# An antibody Fv against a PaREP1 family protein

A helical methionine, with small hydrophobic residues and several glutamates nearby, marked the binding site on the target, a PaREP1 family protein from the TACK group. Every structure and binding outcome here came from computation, not from experiment.

Target sequence: MGESSKILTASDVLIEEADDLLSKGDITQASEKYYKAAEESIKLLVKILDIKEIMEKVEKDGYWDLGTLDEAVQKISEKVKKSEVFEYWMSAVAILTANLSVDELENEAKEVRKLVRIADEIVNSGMA

Starting Fv: VH: EVQLVQSGAEVKKPGSSVKVSCKASGGDFRIYAFSWVRQAPGQGLEWMGVIYLILHYINYAQKFQGRVTITADESTSTAYMELSSLRSEDTAVYYCARHRHISPSGSALEYWGQGTLVTVSS VL: NFMLTQPHSVSESPGKTVTISCTRSSGSIDDSFVQWYQQRPGSAPTTVIYDNNKRPSGVPDRFSGSIDSSSNSASLTISGLKTEDEADYYCQSGQRGKGIMVFGGGTKLTVL

HC and LC denote the binder's heavy and light chains, each numbered sequentially rather than by an antibody scheme. Each round made one or more replacements in the reference, the best design up to that point.

## The Met90 patch and the Glu104 edge

Round 1 tried HC L55F, which was predicted to bind better than the starting reference. In CDR-H2, Leu55 had rested against target Met90 and Val93. Phenylalanine kept both and also reached Phe86, suggesting that the ring covered more of this hydrophobic patch. The replacement was carried forward.

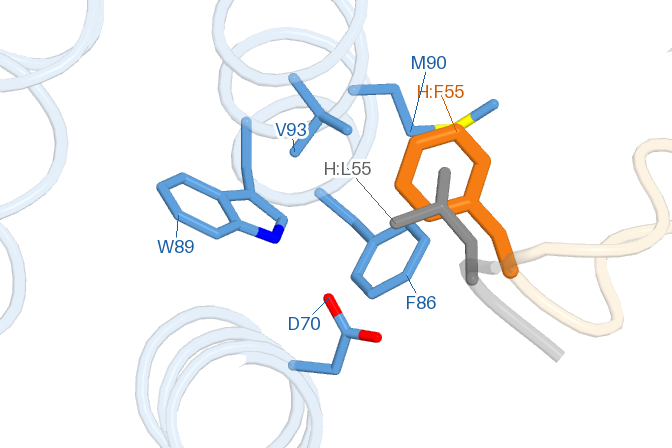
HC L55F near target Phe86, Met90 and Val93, with the old side chain gray, the new one orange and target residues blue. In every panel, a dashed line is a polar contact in that particular model; only those that persist from model to model count as bonds in the text.

In round 2, LC Y50D was, by the model's reckoning, a far weaker binder than the reference. This framework tyrosine had only grazed target Glu104. Aspartate made no stable contact, and LC Phe33 lost touch with target Asp103. Adding negative charge beside an acidic surface may have been the cost.

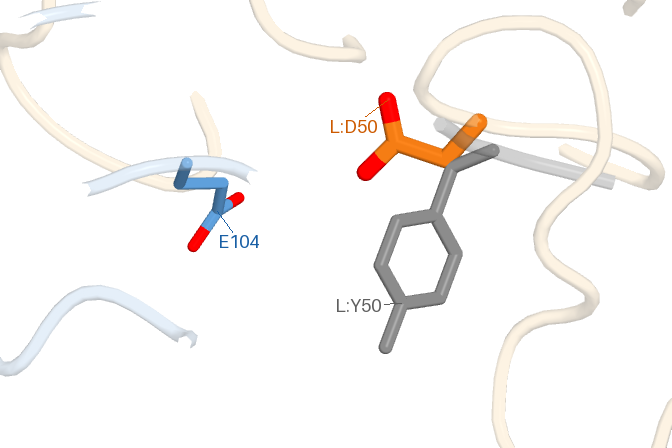
LC Y50D beside target Glu104.

## The CDR3 loops and the target's glutamates

The HC P104K variant of round 3 was predicted to bind the target worse. In CDR-H3, Pro104 had lain against target Met90. Lysine kept that contact and formed a salt bridge with Glu87, while HC Ser105 gained a hydrogen bond to target Glu108. These added contacts did not explain the decline.

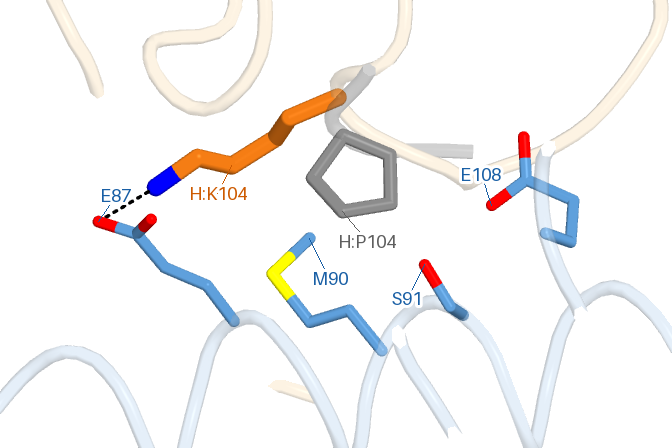
HC P104K with target Glu87, Met90 and Glu108.

Round 4 built HC R100Y/LC K98H from the reference, giving a much weaker predicted binder. HC Arg100 had formed a salt bridge with target Glu104, whereas LC Lys98 merely brushed target Glu87. The variant could not be placed reliably. Losing the charge pair was a plausible cause, but neither replacement was tested alone.

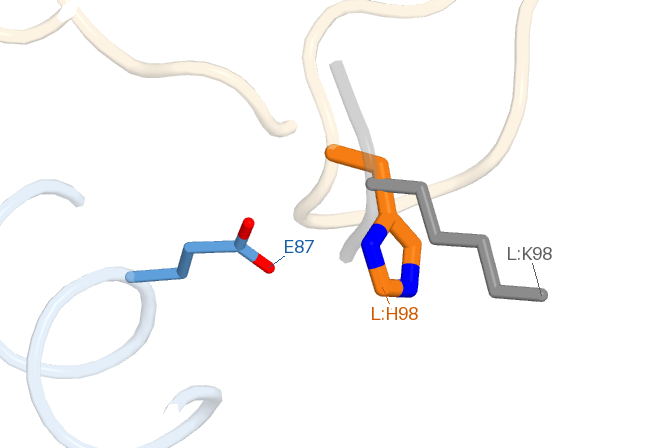
LC K98H near target Glu87, with the variant laid onto the earlier pose.

In round 5, LC R96Y made the binder less sticky toward the target in the model. Arg96 in CDR-L3 had paired with target Glu111, despite the like charge of Lys110 nearby. Tyrosine still touched Glu111 and hydrogen-bonded to target Ser91 and the Glu87 backbone, and HC Ser105 gained a bond to target Asn107. These neutral contacts apparently did not make up for the salt bridge.

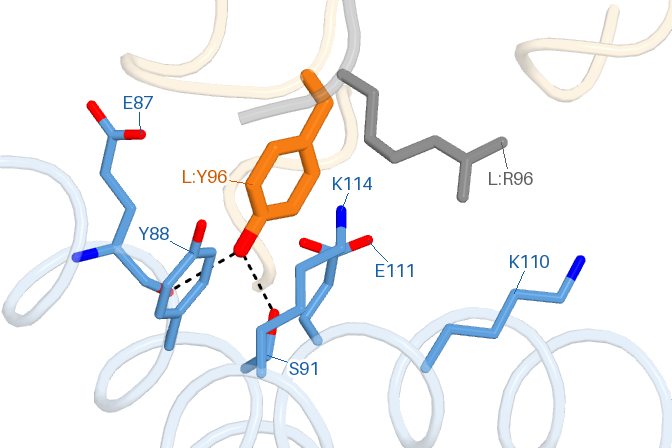
LC R96Y among target Glu87, Ser91, Lys110 and Glu111.

Relative to the reference, HC F55V/S103R in round 6 was expected to bind far worse. HC Phe55 had covered target Phe86, Met90 and Val93, and HC Ser103 had hydrogen-bonded to target Glu108. No dependable pose emerged. Valine may have underfilled the patch, or arginine may have crowded a space suited to serine.

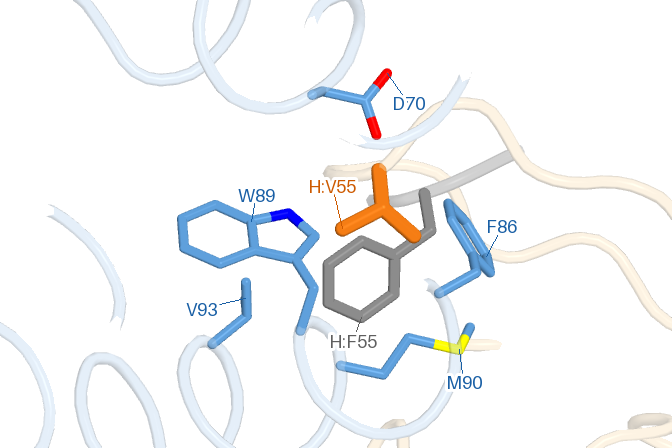
HC F55V with target Phe86, Met90 and Val93.

By the model's reckoning, HC P104S in round 7 was about as good a binder as the reference, which stayed unchanged. Serine preserved proline's contact with target Met90, and HC Ser105 gained a hydrogen bond to target Glu108. A small, neutral side chain seemed sufficient, even without proline's ring.

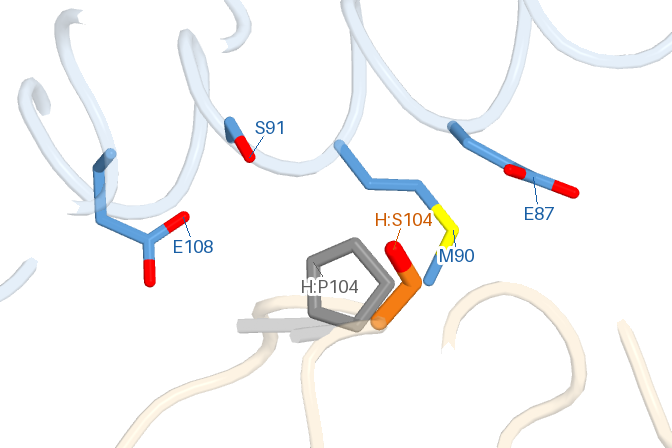
HC P104S near target Met90 and Glu108.

## CDR-H2 and the light-chain rim

The HC F55Y/LC D31R variant of round 8 was predicted to bind the target far worse. HC Phe55 had sat on the hydrophobic patch, while LC Asp31 had no regular partner, and the new complex was too uncertain to interpret. Burying a tyrosine hydroxyl can be costly, but the charge reversal in CDR-L1 could also have been responsible.

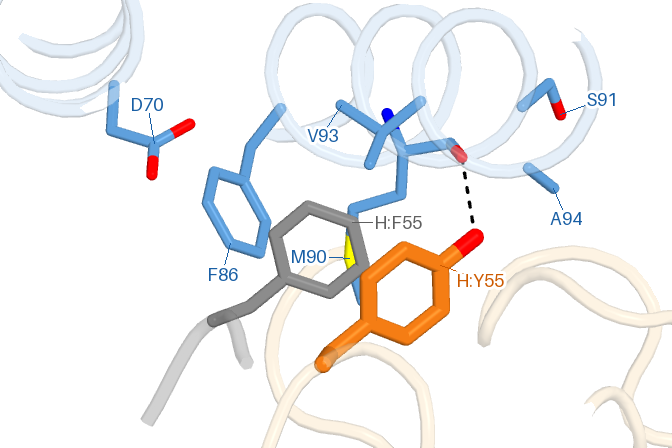
HC F55Y near target Phe86, Met90 and Val93.

Round 9 built HC F55V/LC F33E from the reference, and it was computed to be much the weaker binder. HC Val55 retained target Met90 and Val93 but no longer reached Phe86. LC Phe33 had lain against target Asp103, Glu104 and Asn107, and glutamate held none of them, perhaps repelled by the two acids. HC His101 also lost target Ala98 and Leu100. Either replacement could have contributed.

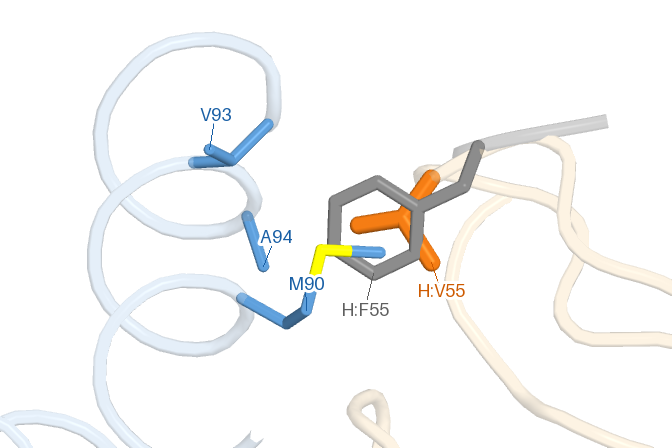
HC F55V with target Met90, Val93 and Ala94, the old binder laid onto the new pose.

In round 10, LC K54S left the modelled binder far less sticky. Lys54 in CDR-L2 had made a hydrogen bond to target Ser101 and a salt bridge with Asp103. The variant had no trustworthy pose, but this single replacement suggested that lysine's reach and positive charge mattered here.

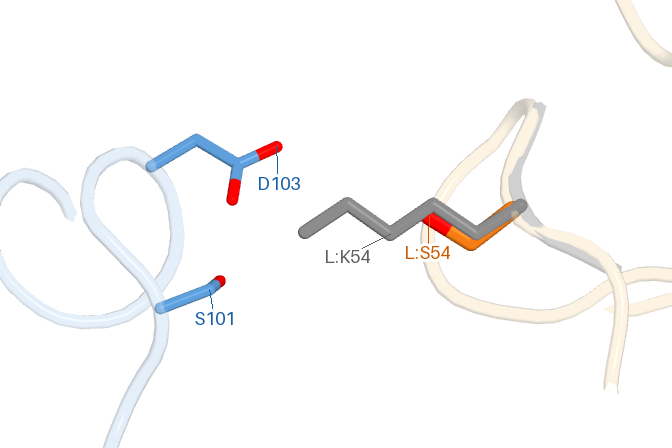
LC K54S near target Ser101 and Asp103, with the variant laid onto the earlier pose.

## The heavy-chain loops along the target helices

Round 11 tried HC H101S/LC K98Y, which was predicted to bind far worse than the reference. HC His101 had leaned on target loop residues Ala98 and Leu100, while LC Lys98 only skimmed target Glu87. The variant's placement was uncertain. Removing the histidine ring may have left a gap, though the light-chain replacement could not be excluded.

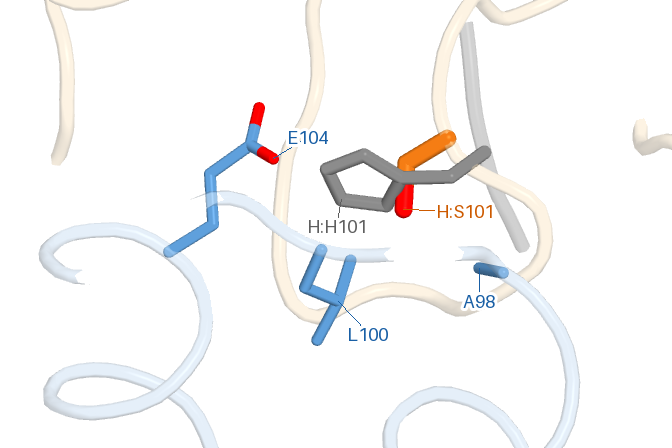
HC H101S near target Ala98 and Leu100, with the variant laid onto the earlier pose.

In round 12, the model rated HC Y52K/I102V a stronger binder than the reference. HC Lys52 touched target Met90 as tyrosine had, and HC Val102 kept isoleucine's contact with target Ala94 while adding Val93. Elsewhere, HC Ile31 reached target Thr97, HC Phe55 reached Trp89, and HC Arg100 bonded to the Asn99 backbone, although packing against target Ala98 and Asp103 was lost. The loops may have settled more snugly, with neither replacement separately creditable. Both were carried forward.

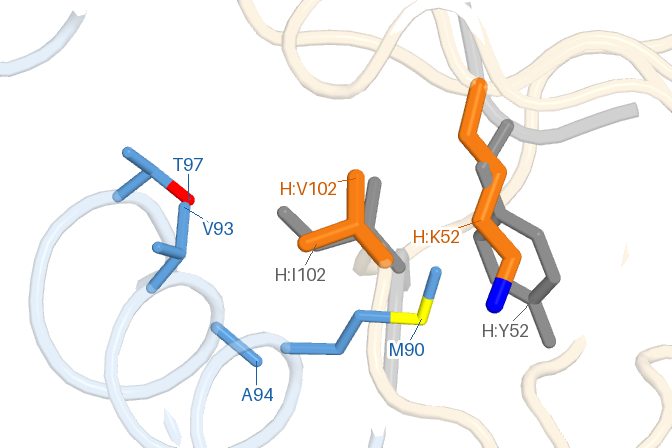
HC Y52K/I102V with target Met90, Val93, Ala94 and Thr97.

The HC I54H/F55T variant of round 13 was expected to bind the target far worse. HC Ile54 had contacted target Leu66 and Val93, but histidine found no lasting partner. HC Thr55 touched target Asp70 in place of Phe86, Trp89, Met90 and Val93. The pose shifted and CDR-H3 lost contacts too, suggesting that the hydrophobic pair had helped seat the antibody.

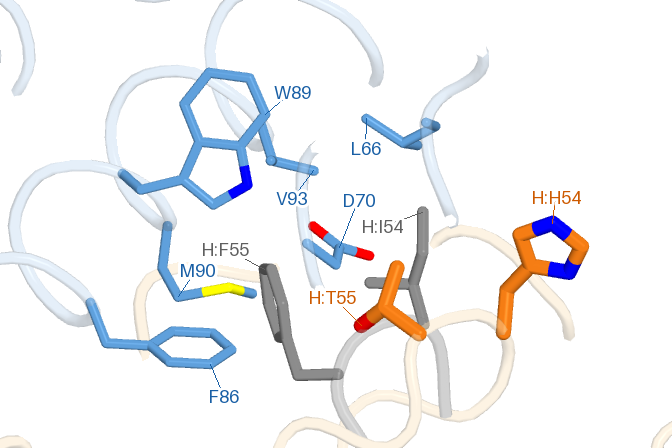
HC I54H/F55T among target Leu66, Asp70, Phe86 and Met90.

Round 14 built HC H101Y from the reference, and it was the stronger predicted binder. Histidine had touched target Ala94 and Leu100. Tyrosine kept both, reached Ala98 and hydrogen-bonded to Glu108, its ring and hydroxyl apparently suiting this boundary between hydrophobic and acidic surface. HC Ser103 also settled against target Met90 and Ser91, while some contacts lapsed, including the bond to target Asn99. The replacement was carried forward.

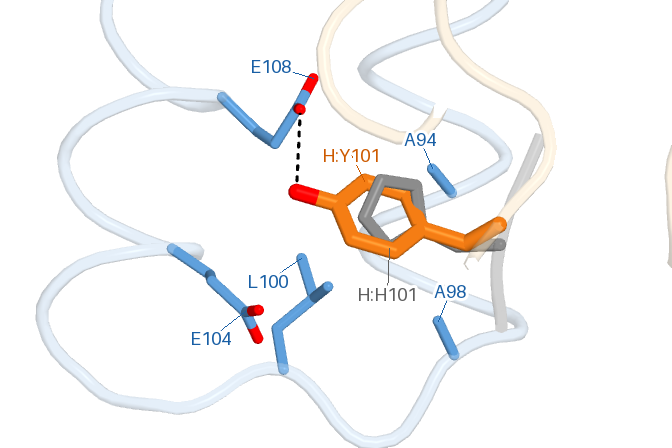
HC H101Y with target Ala94, Ala98, Leu100 and Glu108.

In round 15, HC P104D was predicted to make the binder far less sticky. Proline had rested on target Glu87 and Met90, whereas aspartate held neither. The pose moved, separating HC Ile31 from target Thr97 and HC Ile54 from target Leu66. Repulsion from Glu87 was a likely contributor, though it could not account for lysine's earlier decline at this position.

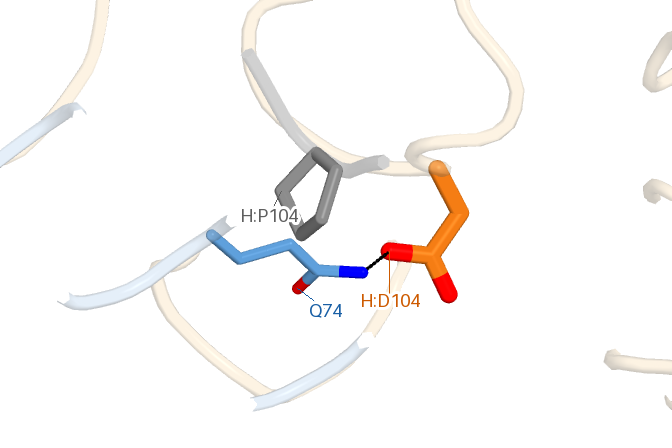
HC P104D with target Gln74, the old binder laid onto the new pose.

Relative to the reference, HC S105T in round 16 was expected to bind about the same and was not kept. Serine had hydrogen-bonded to target Asn107 and Glu108, while threonine simply rested against Glu108. New contacts may have compensated: HC Tyr101 reached target Glu104, and LC Arg96 paired with target Glu87.

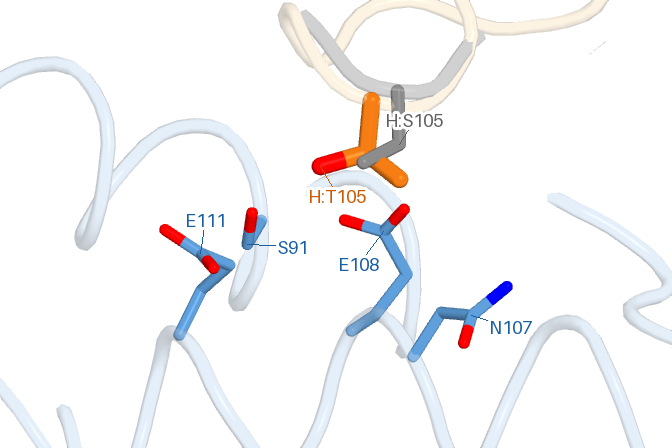
HC S105T beside target Asn107 and Glu108.

In round 17, HC F55M/LC G97A was, by the model's reckoning, about as good as the reference, which was retained. Methionine covered target Phe86, Trp89, Met90 and Val93 as phenylalanine had. LC Ala97 kept glycine's backbone bond to target Glu87, lost that to Ser83 and touched Glu84. At least in this pairing, a long hydrophobic side chain seemed able to stand in for the ring.

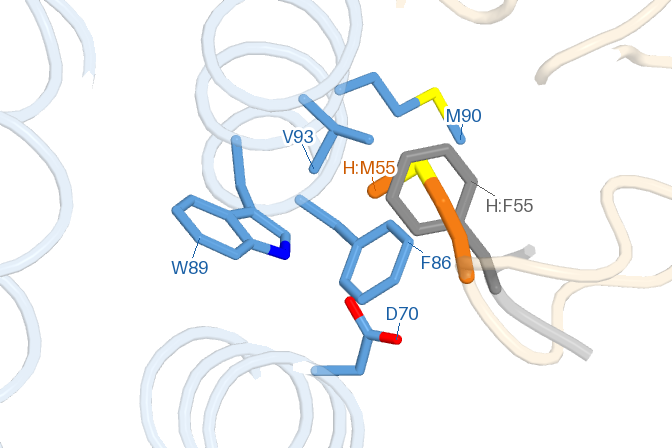
HC F55M with target Phe86, Trp89, Met90 and Val93.

## The whole interface

The best design was the round 14 variant, carrying HC Y52K/L55F/H101Y/I102V and an unchanged light chain. It had a confidently modelled interface and was predicted to bind far better than the start.

Final Fv: VH: EVQLVQSGAEVKKPGSSVKVSCKASGGDFRIYAFSWVRQAPGQGLEWMGVIKLIFHYINYAQKFQGRVTITADESTSTAYMELSSLRSEDTAVYYCARHRYVSPSGSALEYWGQGTLVTVSS VL: NFMLTQPHSVSESPGKTVTISCTRSSGSIDDSFVQWYQQRPGSAPTTVIYDNNKRPSGVPDRFSGSIDSSSNSASLTISGLKTEDEADYYCQSGQRGKGIMVFGGGTKLTVL

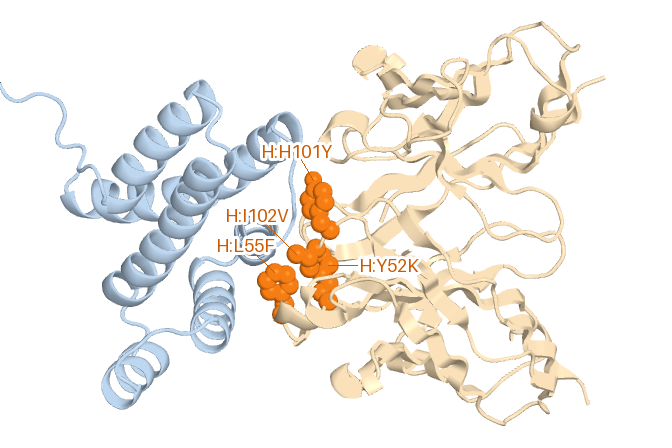
The final complex, with the target pale blue, the binder pale orange and side chains that differ from the start as orange spheres.

The predictions favored a hydrophobic center flanked by partners for the target's acids. HC 55 suited a large nonpolar side chain, beside HC Ile54, over the target's Met90 patch. HC 101 suited tyrosine, spanning target Ala94, Ala98, Leu100 and Glu108, and HC Lys52 and Val102 were favored as a pair. HC 104 suited compact, neutral proline or serine, and HC 105 tolerated serine or threonine.

Around that center, the predictions favored keeping LC Lys54 opposite target Asp103 and LC Arg96 opposite target Glu111. Support for HC Arg100, HC Ser103 and LC Phe33 came only from paired replacements, as did the case against small or polar residues at HC 54 and 55. The clearest things to avoid were removing those light-chain salt bridges, adding an acid at LC 50, and placing either charge at HC 104.